Client: My target is the PUA domain of human NSUN6, a tRNA cytosine methyltransferase: QCEAIVGAQCGNAVLRGAHVYAPGIVSASQFMKAGDVISVYSDIKGKCKKGAKEFDGTKVFLGNGISELSRKEIFSGLPELKGMGIRMTEPVY

My starting design is an antibody Fv: VH: QVQLVQSGAEVKKPGASVKVSCKAFGYTFTSLFIHWVRQAPGQGLEWVGWINPEKGTTNYAQKFQGRVTMTRDTSISTAYMELSRLRSDDTAVYYCAREAYEGSPPAIWGQGTMVTVSS VL: DIQMTQSPSSVSASVGDRVTIACRASESIEPLLNWYQQRPGKAPQLLIYAADNLASGVPSRFSGSGSGTDFTLTINSLQPEDFATYYCQQVGVLTFTFGGGTKLEIK

The predicted pose of the binder on its target:
Amino acid sequence: QCEAIVGAQCGNAVLRGAHVYAPGIVSASQFMKAGDVISVYSDIKGKCKKGAKEFDGTKVFLGNGISELSRKEIFSGLPELKGMGIRMTEPVY
Amino acid sequence: QVQLVQSGAEVKKPGASVKVSCKAFGYTFTSLFIHWVRQAPGQGLEWVGWINPEKGTTNYAQKFQGRVTMTRDTSISTAYMELSRLRSDDTAVYYCAREAYEGSPPAIWGQGTMVTVSS
Amino acid sequence: DIQMTQSPSSVSASVGDRVTIACRASESIEPLLNWYQQRPGKAPQLLIYAADNLASGVPSRFSGSGSGTDFTLTINSLQPEDFATYYCQQVGVLTFTFGGGTKLEIK
Repeated sequence: QCEAIVGAQCGNAVLRGAHVYAPGIVSASQFMKAGDVISVYSDIKGKCKKGAKEFDGTKVFLGNGISELSRKEIFSGLPELKGMGIRMTEPVY
Repeated sequence: QVQLVQSGAEVKKPGASVKVSCKAFGYTFTSLFIHWVRQAPGQGLEWVGWINPEKGTTNYAQKFQGRVTMTRDTSISTAYMELSRLRSDDTAVYYCAREAYEGSPPAIWGQGTMVTVSS
Repeated sequence: DIQMTQSPSSVSASVGDRVTIACRASESIEPLLNWYQQRPGKAPQLLIYAADNLASGVPSRFSGSGSGTDFTLTINSLQPEDFATYYCQQVGVLTFTFGGGTKLEIK
């Protein structure tokens, strides 16, 4: 199952009931496509590099969601792409 | 442009309630949390609470629990904060502020609403 | 709730000086700390998020550092427009806490 890593402050918002917006995504699996079920993690130490395809450092599972955007769309560099990136469907809380 | 516009100044007596509004422009109102932060004259910033406009869920600082109610009306993109049983030490400027998409706390602030409580 | 202690409560400095402001948390908060600038009569503005990330449009003379319980804001080469009060803010899961503020005055 594809994974996405969010920044720690984005992760705290998710724990309060937020969805994941594209700017909050630090890393996503190489083949993540819109409609995929995604395992969402928080990079609580801020060690994940923007645009990484995987991260095996310290992370905390936040739950599952459905991607609204592909990896390519998230990391394309388009400045207007600020919409929902992952809709949380099975949060851990 | 992204903007939060607050209701005008209020003067209240002790024991009354006040309801401050915060109208959002330039983004999808339900997408991002709204915080309320107050500042008494000459004093520092004090977090009051947040509201999730999508779900209507809230959380308040312990100090305000039982006296504050935060609501919203999504049809007019407006958040509200009501503070009841007012005391003179509730005199402050009350700000609403919106989170950033990165989940960072308040990045876009309203202009503030002065609430004066005097006997 | 986490307690945030800012020091000093005020500082006087000249244009061109390097100024450092400290913020201490009562328990470890990892990098979840923000810094705000508030000019007199204005709403606060976000300067730094997650300890060391500059917010959009913030001049590079501002920097943040720290982790755990001890955090600093540094202004390199102080400018006249930097006369303001600075607040740190802890970002929790459910709650948020501001420090008491540091007033920066120009000599």

How does it sit?

Consultant: All structures and binding effects here are computed, not measured. Numbering is sequential along each chain; binder residues carry HC (heavy chain) or LC (light chain), and unprefixed residues are the target's.

HC F33, HC W50 and LC F96 surround R16, which forms a salt bridge with HC E99. HC S31 and HC Y101 lie against Y21. LC L32, LC N34 and LC V91 meet the helical Q9, while LC E30 pairs with K45.

Client: What does LC L32→N do?

Consultant: It brings a slight predicted gain and becomes the running best. In CDR-L1, leucine rests against A8 and Q9, whereas asparagine only grazes them and N12. An amide may suit these polar neighbours, though the contacts offer no clear explanation.

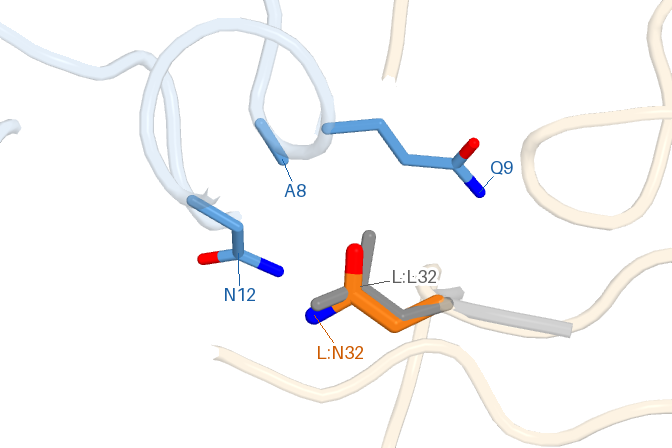
LC L32→N beside A8, Q9 and N12, with the old side chain gray, the new one orange and target residues blue. Throughout, dashed lines are the polar contacts of just the one model drawn; the text counts only contacts that most of the models share.

Client: And HC E102→Q with LC N34→M?

Consultant: The modelled interaction gets weaker, so neither stays. HC 102, in CDR-H3, leaves P23 to hydrogen-bond with the H19 and Y21 backbone. The binder shifts, HC Y101 loses Y21 and P23, and methionine gives up the LC N34 hydrogen bond to Q9. Either replacement could be responsible.

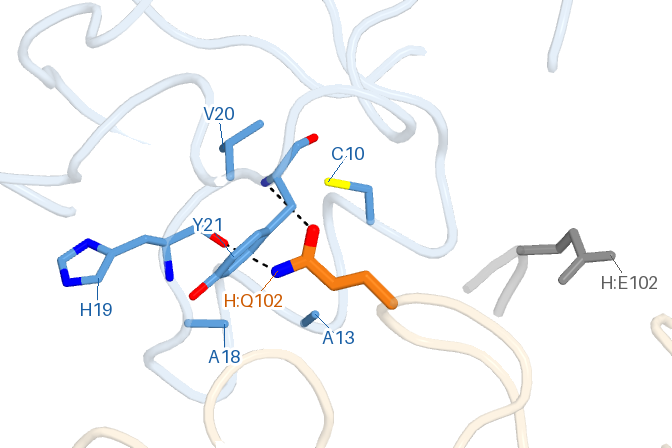
HC E102→Q near A13, H19 and Y21, with the old binder laid onto the new pose.

Client: What about HC E54→R with LC P31→I?

Consultant: This mutant is expected to be a stronger binder, and both replacements carry forward. In CDR-H2, arginine trades glutamate's hydrogen bond to H19 for one to the G17 backbone, plausibly helped by its reach. Isoleucine touches A8 and K45, as proline does. Their contributions can't be separated.

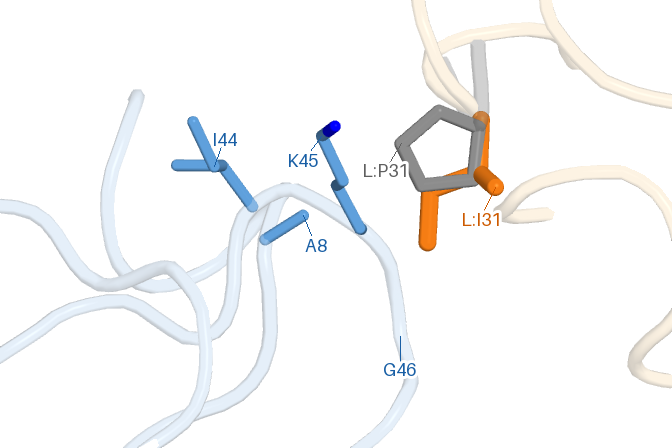
LC P31→I beside A8, I44 and K45.

Client: How does HC K55→L fare?

Consultant: Predicted binding is about level, and the running best stands. Lysine's hydrogen bond to Y93 gives way to glancing contacts with R16, G17 and Y93, suggesting that this bond is dispensable.

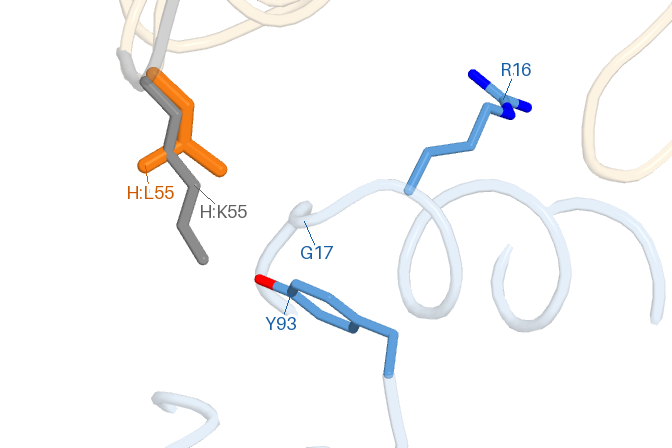
HC K55→L near R16, G17 and Y93.

Client: And HC W50→D?

Consultant: A large predicted loss, so tryptophan stays. Its CDR-H2 ring lies against R16, where aspartate forms a salt bridge instead. With HC E99 already pairing with that arginine, a second acid probably cannot make up for a broad aromatic face. HC Y101 also loses contacts.

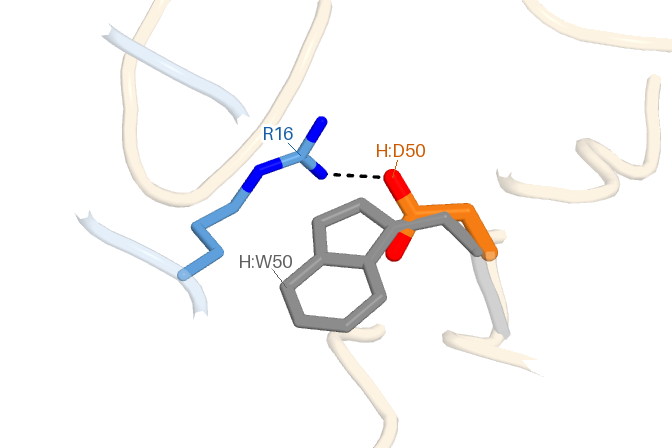
HC W50→D beside R16, with the old binder superposed on the new pose.

Client: What happens with HC E102→F and LC V91→D?

Consultant: The mutant is far less likely to bind, by the model, and is dropped. In the running best, HC E102 hydrogen-bonds to the backbone of A8, Q9 and C10. Phenylalanine's ring cannot, and settles against C10, A13 and A18 through Y21. Aspartate in CDR-L3 adds a hydrogen bond to Q9, but the backbone bond to N12 goes. The pose shifts and HC E99 loses R16, which may outweigh the new packing.

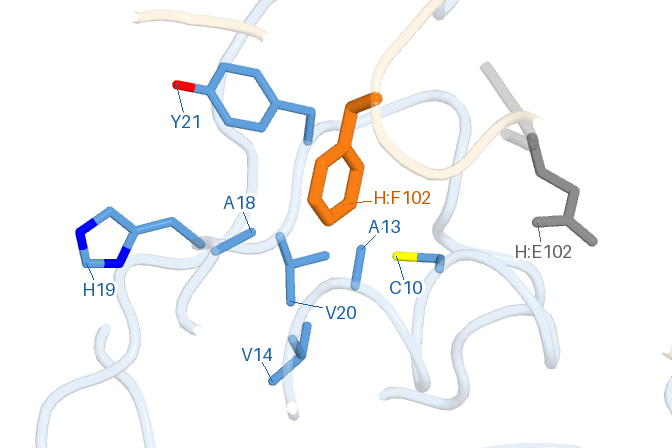
HC E102→F near C10, A13 and Y21, with the old binder overlaid on the new pose.

Client: What of HC R54→E with LC E30→G?

Consultant: The modelled interaction is essentially unchanged, and neither is kept. HC 54 returns from G17 to H19, and glycine removes a faint contact with I44 and K45. Neither charge looks decisive, unless the effects cancel.

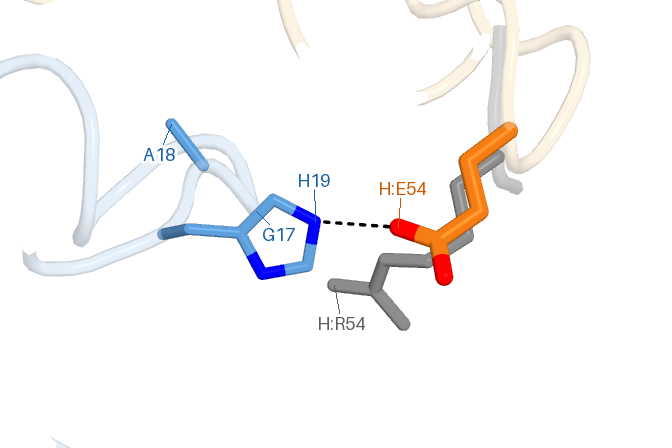
HC R54→E beside G17, A18 and H19.

Client: And HC Y101→I, LC N32→F and LC N34→S together?

Consultant: They are expected to make a much weaker binder, so all are discarded. Tyrosine spans Q9, C10, A13, A18 and Y21 and bonds to the H19 backbone; isoleucine finds no lasting contact. Phenylalanine swaps the hydrogen bond LC N32 now makes to N12 for packing against A8 and Q9, and serine loses the bond to Q9. The binder shifts, perhaps because several anchors go at once.

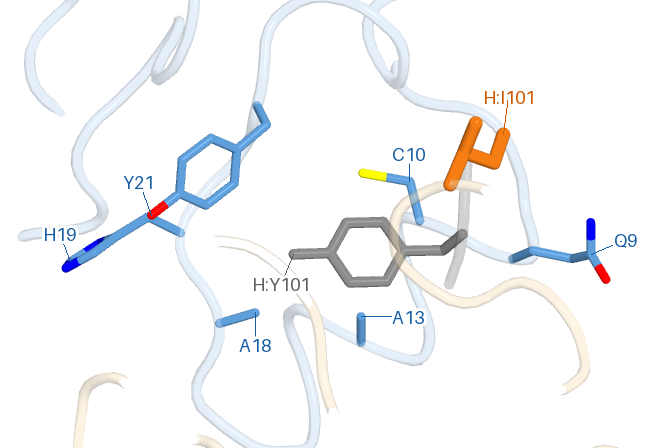
HC Y101→I near Q9, A13, H19 and Y21.

Client: How about HC F33→Y, HC Y101→L and LC F96→W?

Consultant: The predicted loss is large, and the running best holds. The model cannot place this mutant reliably, so there are no new contacts to interpret. Enlarging both rings beside R16 might crowd it, and leucine lacks tyrosine's ring and hydroxyl, but these explanations are conjecture.

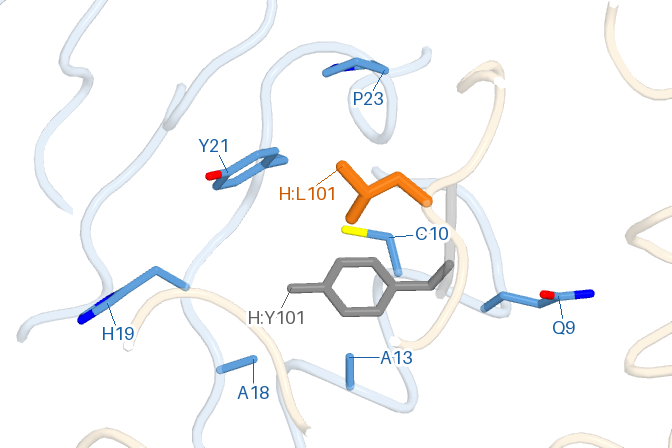
HC Y101→L with Q9, H19, Y21 and P23.

Client: What do HC S31→D and HC P105→E do?

Consultant: The modelled interaction gets stronger, making this the running best. Where serine in CDR-H1 only brushes Y21, aspartate lies against it and hydrogen-bonds through both backbone and side chain. A carboxylate is a good partner for a tyrosine hydroxyl. Meanwhile HC 105 leaves Y21 and skims Q9, possibly making room, so the credit stays with the pair.

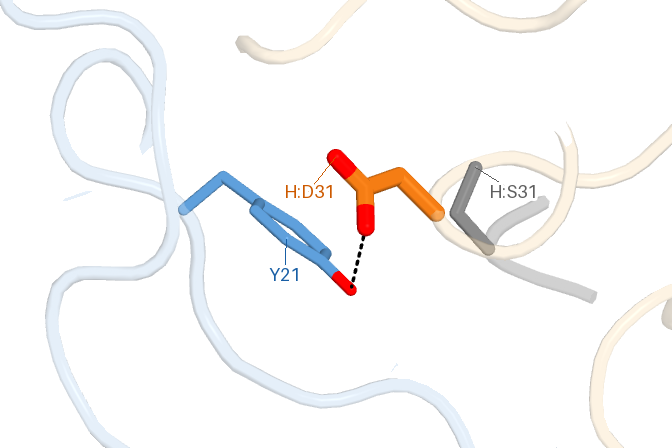
HC S31→D beside Y21.

Client: And HC K55→L with HC P106→F and LC D52→S?

Consultant: By the model, this mutant is slightly more likely to bind, and all three are kept. Leucine only grazes G17, much like lysine, and the other two positions have no stable target contact before or after. HC R54 regains the G17 backbone and the HC E105 backbone bonds to Q9, so the effect may be indirect.

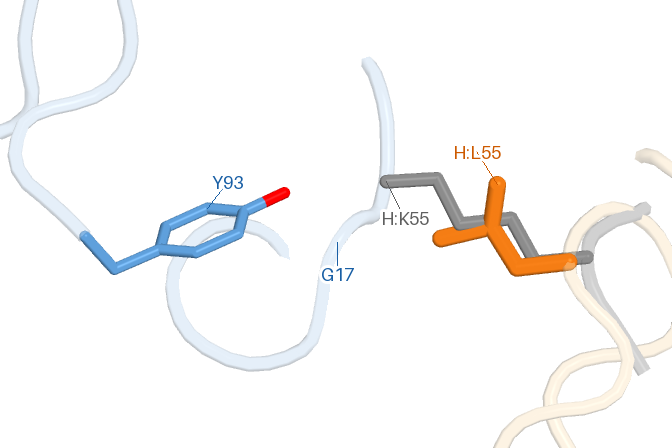
HC K55→L near G17 and Y93.

Client: What about LC E30→L with LC N32→L?

Consultant: There is no clear predicted change, so neither is adopted. LC L30 sits more firmly against I44, while LC L32 exchanges the hydrogen bond to N12 for contact with A8 and Q9. Added packing may roughly offset the lost bond.

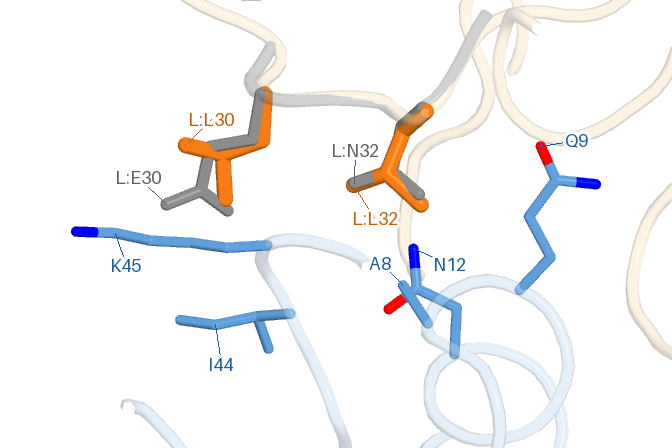
LC N32→L and LC E30→L near A8, Q9, N12 and I44.

Client: And LC V91→H with LC V93→W?

Consultant: Binding is expected to stay about the same, and both valines remain. Histidine keeps the Q9 contact and adds hydrogen bonds to N12, while tryptophan meets N12, L15 and R16 just as valine does. HC S104 and HC E105 lose backbone bonds to Q9, perhaps cancelling any benefit.

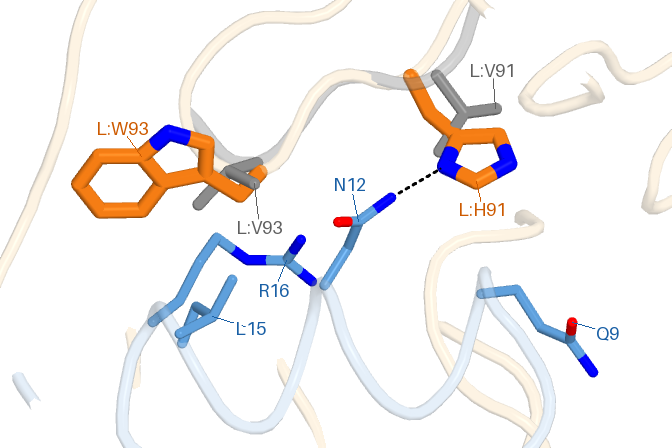
LC V93→W and LC V91→H beside Q9, N12, L15 and R16.

Client: How does HC E105→G with LC I31→P fare?

Consultant: It gives a predicted loss and is set aside. Proline still touches A8 and K45, but glycine loses the backbone bond to Q9, and neighbouring HC S104 loses its packing against Q9 and its bond to R16. Glycine may loosen CDR-H3, although proline could contribute too.

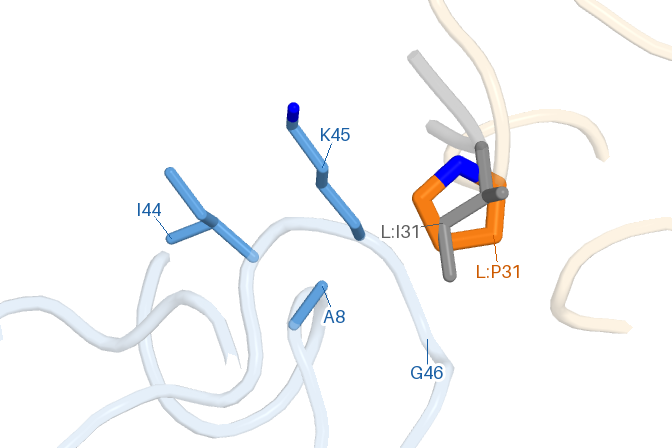
LC I31→P beside A8, I44 and K45.

Client: Which design is best overall?

Consultant: The one carrying HC S31→D, HC E54→R, HC K55→L, HC P105→E, HC P106→F, LC P31→I, LC L32→N and LC D52→S. Its interface is confidently modelled, and it is expected to be a far stronger binder than the start: VH: QVQLVQSGAEVKKPGASVKVSCKAFGYTFTDLFIHWVRQAPGQGLEWVGWINPRLGTTNYAQKFQGRVTMTRDTSISTAYMELSRLRSDDTAVYYCAREAYEGSEFAIWGQGTMVTVSS VL: DIQMTQSPSSVSASVGDRVTIACRASESIEINLNWYQQRPGKAPQLLIYAASNLASGVPSRFSGSGSGTDFTLTINSLQPEDFATYYCQQVGVLTFTFGGGTKLEIK

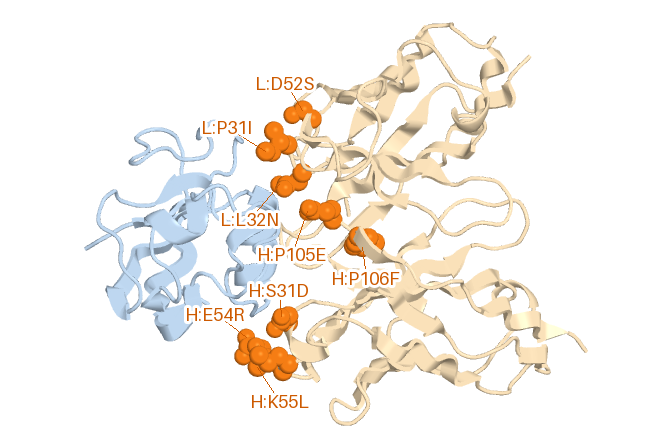
The whole final complex, with the target pale blue, the binder pale orange and side chains that differ from the start as orange spheres.

Client: So what does this target want?

Consultant: The predictions favor aromatic rings around R16, from HC F33, HC W50 and LC F96, with HC E99 supplying the opposite charge. At Y21 they favor a hydrogen-bonding acid at HC 31 alongside tyrosine at HC 101. Along the Q9 and N12 helix, they favor hydrogen bonds from LC N34, HC S104, the HC E105 backbone and, more mildly, LC N32, flanked by aliphatic side chains at LC 31, LC 91 and LC 93.

HC 55 and LC 30 appear tolerant, and extra bulk at LC 91 and LC 93 brings no predicted gain. The clearest thing to avoid is trading the HC W50 ring for an acid. The predictions also disfavor aliphatic residues at HC 101, replacing HC E102 or LC N34, and glycine at HC 105, though those warnings rest on combined replacements.